Student: What is the target?

Tutor: It is a VapC family toxin from a type II toxin-antitoxin system of unclassified Theionarchaea, possibly just one domain of the protein. The site is a mostly helical surface, with a hydrophobic patch bordered by charged and polar side chains.

Student: Here is the target sequence: MDFVMDANVLGEACKNNEKAVELLSRIRNHQVIYCTEIFDEYKPLSKKRSCKNPRLIQEWLHDLITKSGYGKKIKINENINSCFRRLVKRRKFKRKDIIYINTAQKTNDKLLIAFEWHFRNADRCISELKIKRLDLENALDIM

And here is the starting design, a 71-residue minibinder: NEEAQERLFSAYLDELDALFDRQRRRRRRVRRRYGRSRRQRRLLRALNEEKDREHDAKQRAYDAELARLAA

Predicted complex (target, then binder):
């Protein structure tokens, strides 16, 4: 299965969230779709001083970008769907996170692992794009 | 050979740090200079496309270096 993963999963793994750590392990058997802007959000987590699992994050990122790894880099534009434009204007969704929506829309499976409050605010818009938003538990259930 | 791979990955990340920091500075300058306009949007899009191309080039270079170590 092809997944688009919010950087917050890495942030939770840094805090030793057991479901996030398990997800990072299981997703290695699937494919993570990302773009340059998404990787720009992943990269700082490998160097985060407060991270309780820095080696786990570093190894995960290394294996993501290797040729035989589970990552696939694609090019994504920053066009904003009209439904999301309203949410961004009202500050109910973050403009920088549109890239996750556009990336998921371009994948075969349209699976997005994201669970922060502003993604939940966008559930109607996400559903209209045929994207299935998953929290940690729901993602683990289908891996 | 594993130590060499770790050094290559660290160097790749450092190069990306420089790239992303430079691109953030250039985007800020464009936003300050041109205000919200068609020209600003066009320039910001061009900077994003350049960032994507440069990232691809650095990842290809990293892949090539990694392959040489495996040989």
């Amino acid at each position: 299965m092809d997944f688009v993963m919010d950087a917050n999963v890495l942030g939770e793994a840094c805090k030793n969230n057991e479901k996030a750590v398990e997800l990072l392990s299981r997703i290695r058997n699937h494919q993570v779709i990302y773009c340059t802007e998404i990787f720009d959000e992943y990269k700082p987590l490998s160097k985060k001083r407060s991270c309780k699992n820095p080696r786990l994050i570093q190894e995960w990122l290394h294996d993501l970008i290797t040729k035989s790894g589970y990552g696939k880099k694609i090019k994504i534009n920053e066009n904003i769907n009209s439904c999301f434009r309203r949410l961004v204007k009202r500050r109910k969704f973050k403009r920088k996170d549109i890239i996750y929506i556009n990336t998921a829309q371009k994948t075969n499976d349209k699976l997005l692992i994201a669970f922060e409050w502003h993604f939940r605010n966008a559930d109607r818009c996400i559903s209209e794009l045929k994207i299935k938003r998953l929290d940690l538990e729901n993602a683990l259930d289908i891996m | 050979n594993e130590e060499a791979q770790e050094r290559l990955f660290s160097a790749y990340l450092d190069e990306l740090d420089a790239l992303f920091d430079r691109q953030r500075r250039r985007r800020r300058r464009v936003r300050r200079r041109y205000g919200r306009s068609r020209r600003q949007r066009r320039l910001l899009r061009a900077l994003n496309e350049e960032k994507d191309r440069e990232h691809d080039a650095k990842q290809r270079a990293y892949d090539a270096e990694l392959a040489r170590l495996a040989a």

How do they meet?

Tutor: Two binder helices lie across the target's Phe39, Leu61 and Ile65 and reach the surrounding Asp40, Lys43, Lys47 and Lys73. All structures and effects on binding here are computed, not measured. Each variant is compared with the baseline, the best design up to that point.

Student: Is the aspartate 56 to serine variant better, worse or a tie?

Tutor: Worse, by prediction. The binder's Asp56 forms a salt bridge with the target's Lys73. The variant cannot be placed reliably, but serine is short and uncharged, so losing that bridge is a likely cause.

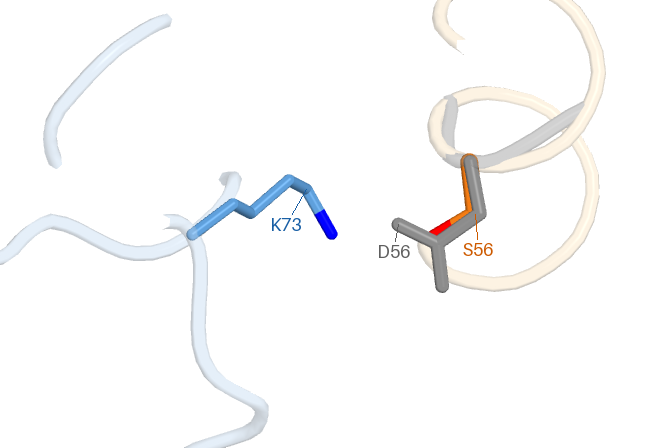
Aspartate 56 to serine is overlaid on the baseline pose near the target's Lys73, with the old side chain gray, the new one orange and target residues blue. In every panel, a dashed line is a polar contact in that particular model; the description keeps to bonds found in a majority of the models.

Student: What's the verdict on glutamate 6 to aspartate, phenylalanine 9 to tyrosine, leucine 16 to tyrosine and glutamate 49 to serine together?

Tutor: Very unfavourable, with much weaker predicted binding and no dependable pose. In the baseline, the binder's Phe9 rests against the target's Leu61, His62 and Ile65, and its Leu16 against Phe39 and Lys43. The two glutamates only graze the target. The tyrosines may disrupt close packing, but no single substitution can be blamed.

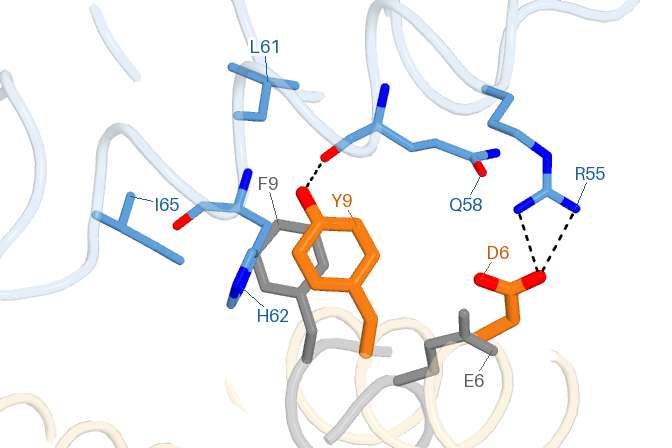
Phenylalanine 9 to tyrosine and glutamate 6 to aspartate are shown with the target's Arg55, Gln58, Leu61, His62 and Ile65.

Student: What happens to binding in the aspartate 56 to glutamine variant?

Tutor: It is predicted to fall sharply, and the placement is again uncertain. Glutamine is longer than serine, but neither can form a salt bridge with the target's Lys73, which suggests that the charge matters.

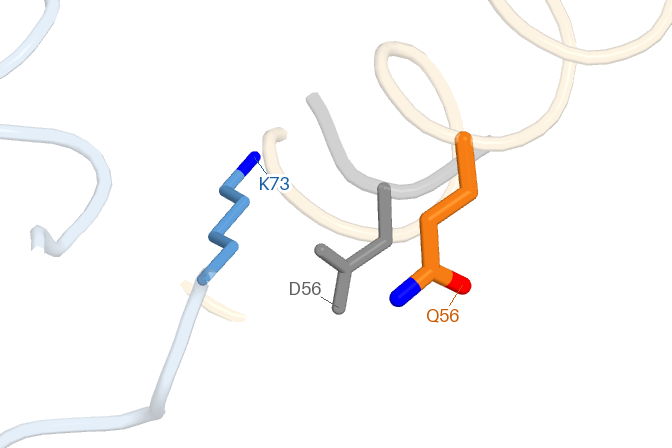
Aspartate 56 to glutamine is shown beside the target's Lys73.

Student: Is aspartate 17 to threonine bad news for binding?

Tutor: Yes, predicted binding suffers badly. The binder's Asp17 pairs with two target lysines, Lys43 and Lys47. No trustworthy pose emerges with threonine, plausibly because a neutral side chain forfeits both salt bridges.

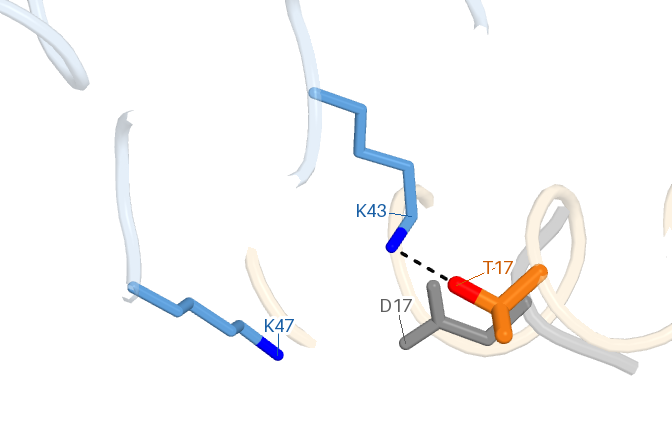
Aspartate 17 to threonine is shown with the target's Lys43 and Lys47.

Student: How would you tag leucine 16 to tyrosine with tyrosine 62 to glutamine?

Tutor: Far worse in the prediction, with the complex left uncertain. The binder's Leu16 normally lies against the target's Phe39 and Lys43, while its Tyr62 hydrogen-bonds to the target's His62 and touches Ile65. Crowding at the first position or losing the ring at the second could each be responsible.

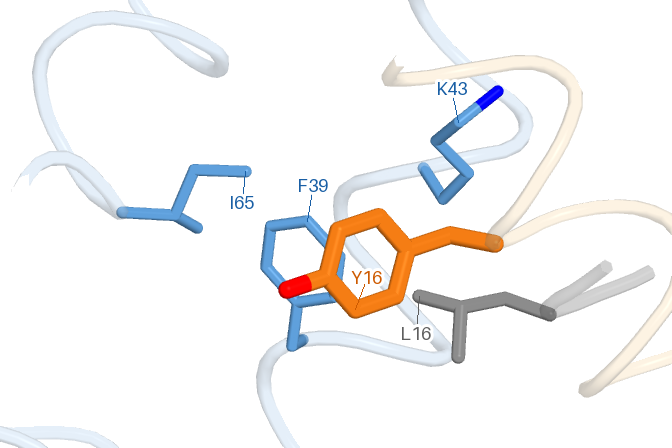
Leucine 16 to tyrosine is shown with the target's Phe39, Lys43 and Ile65.

Student: What's the verdict on leucine 13 to tyrosine?

Tutor: Strongly unfavourable, with much weaker modelled binding. The binder's Leu13 nestles among the target's Phe39, Lys43 and Lys47. The variant has no reliable pose, so I can only infer that a large ring with a polar tip fits that space poorly.

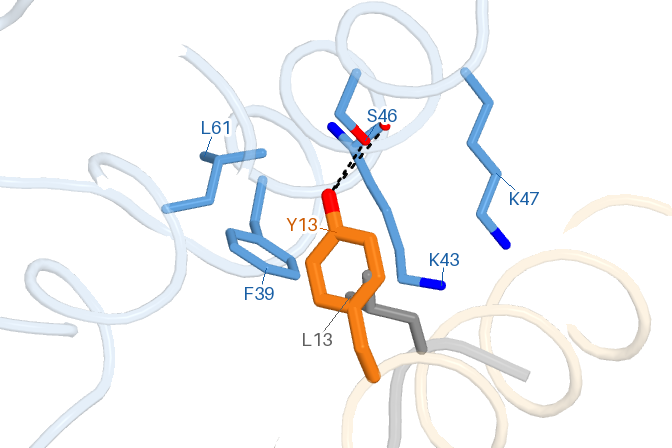
Leucine 13 to tyrosine is shown among the target's Phe39, Lys43, Ser46, Lys47 and Leu61.

Student: What happens with leucine 13 to glutamate plus tyrosine 62 to glutamine?

Tutor: Binding likely goes down a long way, and no clear arrangement is predicted. Glutamate might seem suited to the nearby target lysines, but it also puts a charge where leucine covered the target's Phe39. The binder loses its Tyr62 ring too, so the causes cannot be separated.

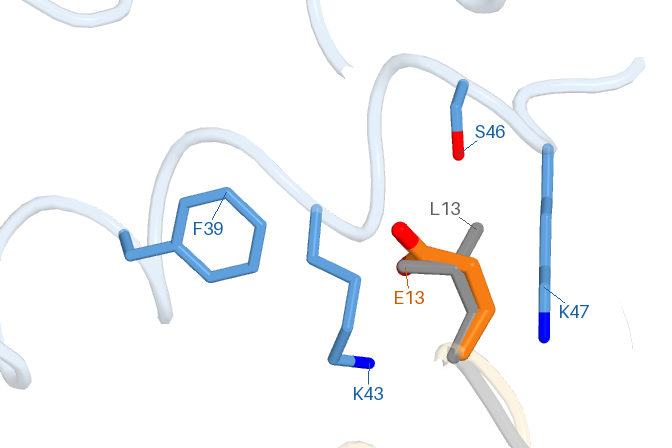
Leucine 13 to glutamate is overlaid on the baseline pose near the target's Phe39, Lys43, Ser46 and Lys47.

Student: Is leucine 66 to tyrosine bad news?

Tutor: No, good news: predicted binding rises. The binder's Leu66 touches the target's Thr66, whereas tyrosine reaches both Thr66 and His62. The broader ring probably covers more surface, although the binder's Tyr12 loses contact with the target's Phe39. This variant becomes the baseline.

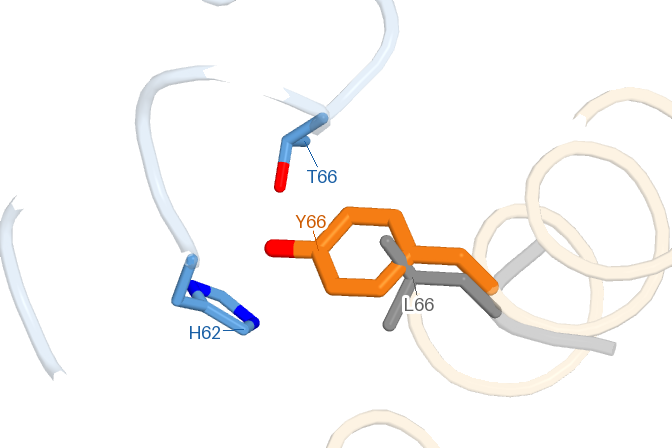
Leucine 66 to tyrosine is shown against the target's His62 and Thr66.

Student: Better, worse or a tie for tyrosine 66 to serine?

Tutor: Far worse, as computed, and without a credible pose. Serine is probably too small to cover the target's His62 and Thr66. Taken with leucine and tyrosine, it suggests this binder position benefits from bulk.

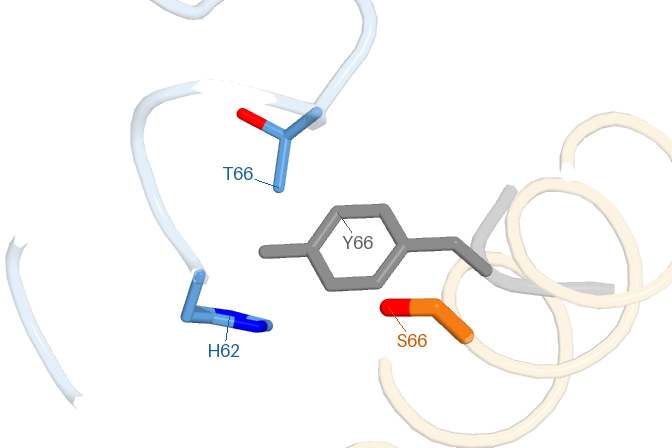
Tyrosine 66 to serine is shown with the target's His62 and Thr66.

Student: What's the verdict on lysine 51 to glutamine?

Tutor: Very unfavourable, with much weaker binding expected. In this baseline, the binder's Lys51 leans on the target's Thr36 and forms a salt bridge with Glu37. Glutamine cannot keep that charge pairing, which may contribute, though the variant's pose is too uncertain to show what it does instead.

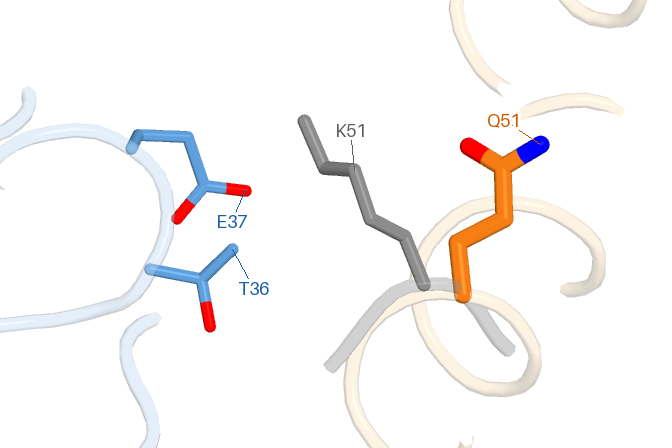
Lysine 51 to glutamine is overlaid on the baseline pose by the target's Thr36 and Glu37.

Student: What happens to binding with aspartate 52 to threonine?

Tutor: It likely goes down. The binder's Asp52 hydrogen-bonds to the target's Thr36, pairs with Lys73 and touches Lys75. Threonine keeps only the Lys75 contact. The binder's Lys51 gains a salt bridge to the target's Asp40, but apparently that does not compensate.

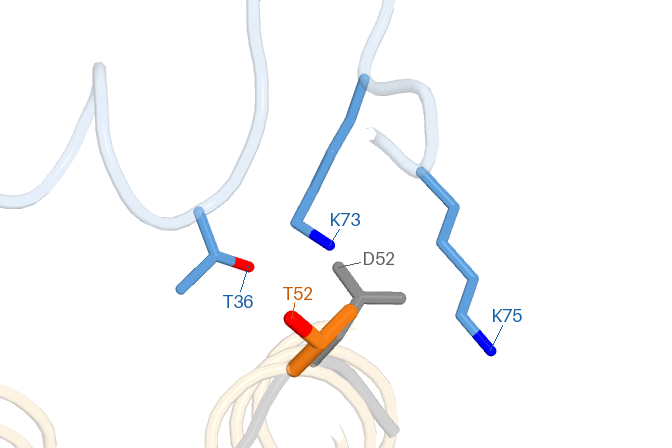
Aspartate 52 to threonine is shown with the target's Thr36, Lys73 and Lys75.

Student: Is arginine 27 to lysine bad news for binding?

Tutor: No, binding is predicted to improve, and this becomes the baseline. Both side chains are positive and only brush the target's Glu78. Elsewhere, the binder's Gln59 trades its hydrogen bond with the target's Tyr34 for one with the backbone of Ile65. These contacts do not clearly explain the gain.

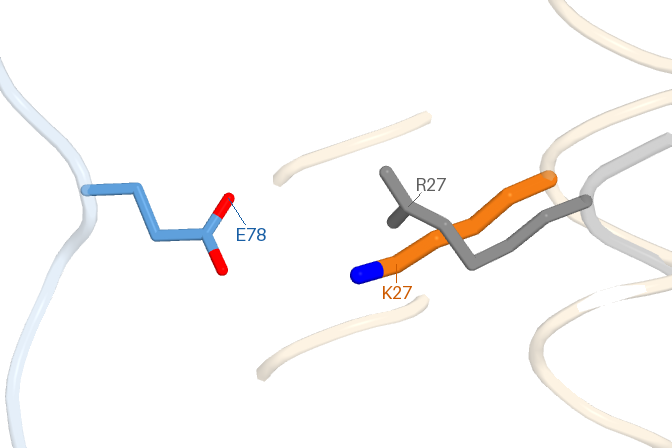
Arginine 27 to lysine is shown near the target's Glu78.

Student: How would you tag glutamate 6 to arginine with alanine 61 to glutamine?

Tutor: Far better in the prediction, so both are carried forward. The contacts offer no explanation. The binder's Glu6 only skims the target's Arg55, and arginine puts a like charge close to it. Binder position 61 has no lasting contact before or after, and the binder's Tyr66 loses touch with the target's His62. Neither substitution can take the credit alone.

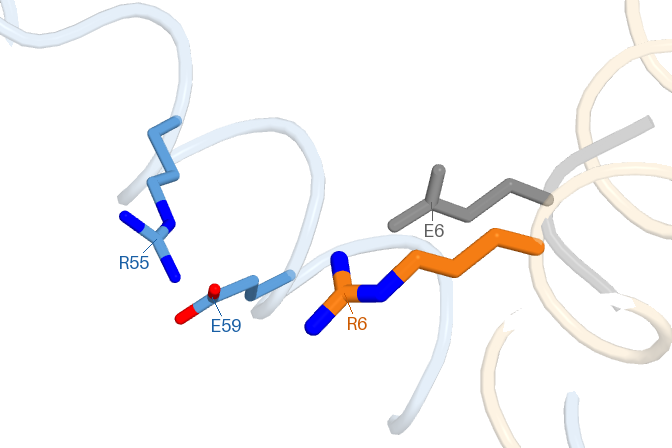
Glutamate 6 to arginine is shown with the target's Arg55 and Glu59.

Student: What's the verdict on arginine 6 to alanine, phenylalanine 9 to methionine, phenylalanine 20 to leucine and tyrosine 66 to lysine?

Tutor: Strongly unfavourable, with much weaker predicted binding and an unresolved pose. Besides Arg6, the binder loses three rings: Phe9 against the target's Leu61, His62 and Ile65, Phe20 against Thr36, Asp40 and Lys43, and Tyr66 against Thr66. Reduced packing is plausible, but the blame cannot be divided.

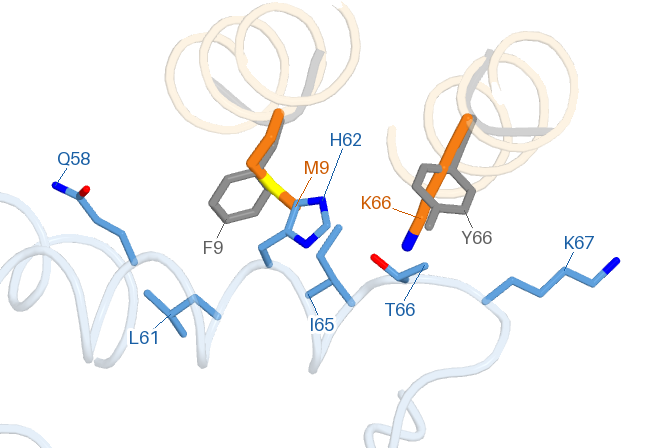
Phenylalanine 9 to methionine and tyrosine 66 to lysine are overlaid on the baseline pose near the target's Leu61, His62, Ile65 and Thr66.

Student: What happens to binding with arginine 24 to glutamine?

Tutor: It likely drops steeply. The binder's Arg24 forms a salt bridge with the target's Asp40, while glutamine makes no consistent contact. The binder's Phe20 also loses the target's Thr36 and Lys43, and its Asp52 loses the bridge to Lys73 and sits near the like-charged Glu37. Arg24 may help hold this region in place in this baseline.

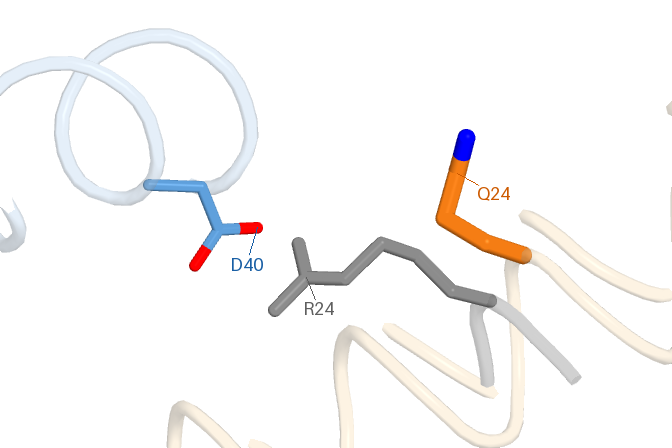
Arginine 24 to glutamine is shown beside the target's Asp40.

Student: Is it bad news to combine asparagine 1 to serine, phenylalanine 20 to leucine, lysine 51 to histidine and aspartate 63 to isoleucine?

Tutor: No, predicted binding rises, and all four enter the baseline. The binder's Leu20 keeps only the target's Asp40 from phenylalanine's contacts. Its His51 hydrogen-bonds to Asp40, where lysine had touched Thr36 and bridged to Glu37 and Asp40. Binder position 1 stays clear of the target, and position 63 still only grazes Ile65.

Elsewhere, the binder's His55 switches its hydrogen bond from the target's Thr36 to Lys73, and its Gln59 regains Tyr34 and rests against Ile65. The binder's Arg24 and Asp52 lose their bridges to the target's Asp40 and Lys73. So those bridges, and a lysine at binder position 51, appear dispensable in this combination, though no one substitution can be credited.

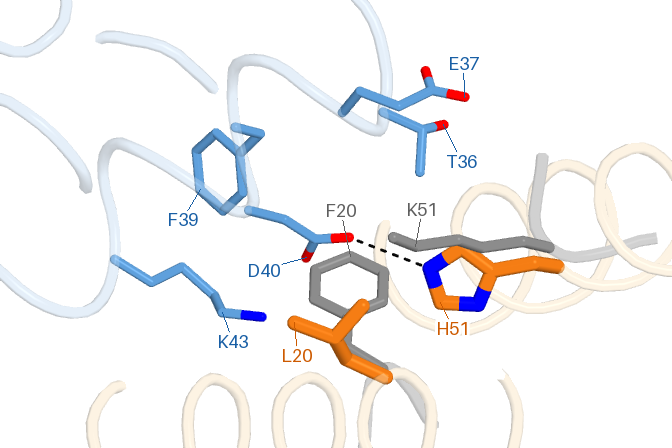
Phenylalanine 20 to leucine and lysine 51 to histidine are shown with the target's Thr36, Glu37, Phe39, Asp40 and Lys43.

Student: Better, worse or a tie for aspartate 17 to tryptophan?

Tutor: Worse, by prediction. Tryptophan lies against the target's Lys43 and Pro44 but gives up aspartate's salt bridges to Lys43 and Lys47. As with threonine, a neutral side chain seems a poor substitute between two lysines.

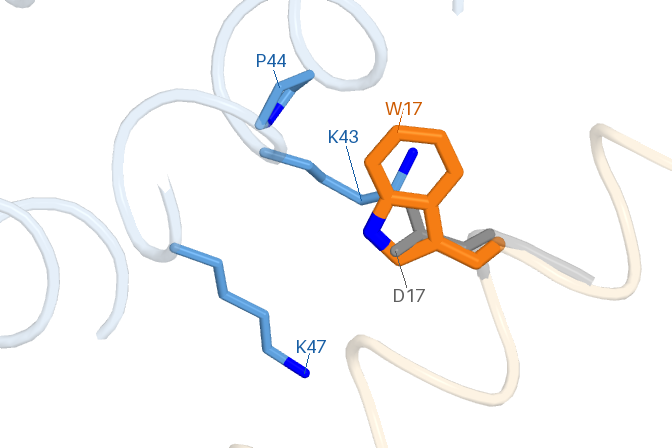
Aspartate 17 to tryptophan is shown with the target's Lys43, Pro44 and Lys47.

Student: What's the verdict on glutamine 5 to glutamate with glutamine 59 to isoleucine?

Tutor: Unfavourable, with weaker computed binding. The binder's Gln5 touches and hydrogen-bonds to the target's His62, and glutamate does neither. Its Gln59 hydrogen-bonds to the target's Tyr34 and touches Ile65, whereas isoleucine contacts Lys73 instead. The binder's Asp52 recovers its bridge to Lys73, but its Phe9 loses Ile65. Either missing hydrogen bond could contribute.

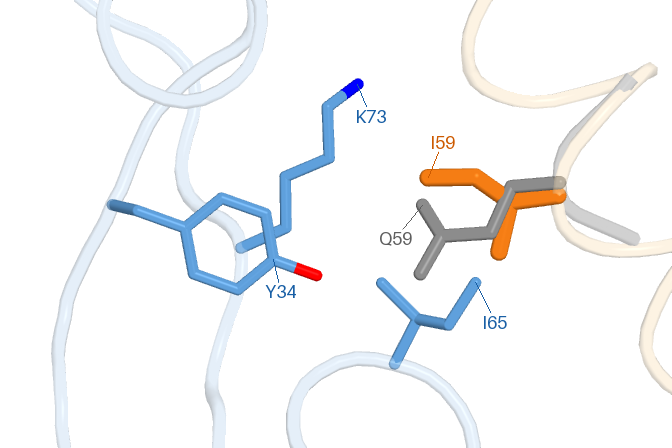
Glutamine 59 to isoleucine is shown with the target's Tyr34, Ile65 and Lys73.

Student: What happens to binding with phenylalanine 9 to asparagine?

Tutor: It likely goes down. The binder's Phe9 spans the target's Leu61, His62 and Ile65, while asparagine only brushes His62 and is probably too small and polar for this patch. The binder's Leu13 also loses the target's Phe39, and its Tyr66 gains a hydrogen bond to His62 but loses Thr66.

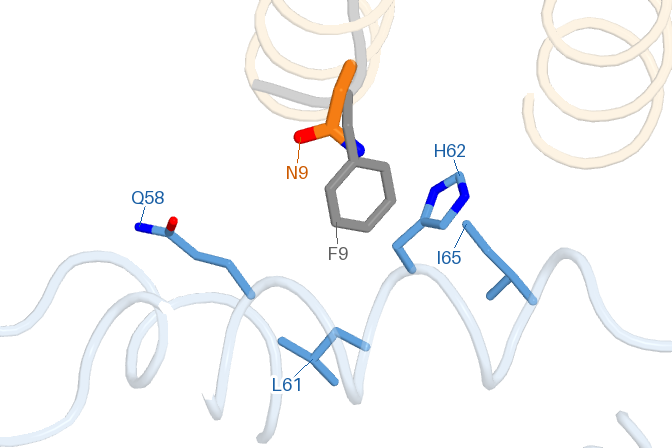
Phenylalanine 9 to asparagine is shown with the target's Gln58, Leu61, His62 and Ile65.

Student: Which design is best overall?

Tutor: The current baseline, which has a confidently modelled interface and is predicted to bind far better than the start. It carries Ser1, Arg6, Leu20, Lys27, His51, Gln61, Ile63 and Tyr66.

Its sequence is: SEEAQRRLFSAYLDELDALLDRQRRRKRRVRRRYGRSRRQRRLLRALNEEHDREHDAKQRQYIAEYARLAA

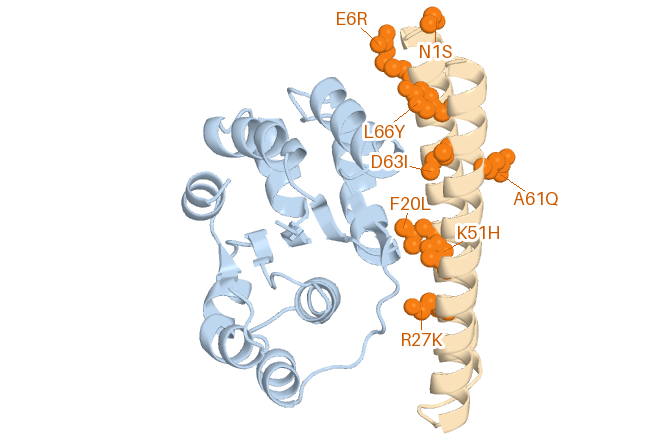
The final complex is shown with the target pale blue, the binder pale orange and side chains that differ from the start as orange spheres.

Student: So what does this target want from a binder?

Tutor: The predictions favor a hydrophobic centre, with the binder's Phe9 over the target's Leu61, His62 and Ile65, its Leu13 against Phe39 and Lys43, and a large ring such as Tyr66 over His62 and Thr66. The binder's Leu16 and Tyr62 look worth keeping, though they change only in combinations.

Around that centre, they favor aspartates at binder position 17, facing the target's Lys43 and Lys47, and at 56, facing Lys73. The binder's Asp52, Gln5 and Gln59 supply hydrogen bonds to the target's Thr36, His62 and Tyr34, with weaker evidence for the glutamines. The target's Asp40 seems to want a partner, whether a salt bridge from the binder's Arg24 or a hydrogen bond from its His51.

They disfavor neutral replacements for those aspartates, small polar side chains at binder positions 9 and 66, tyrosine at 13, and glutamine in place of Arg24 or Lys51.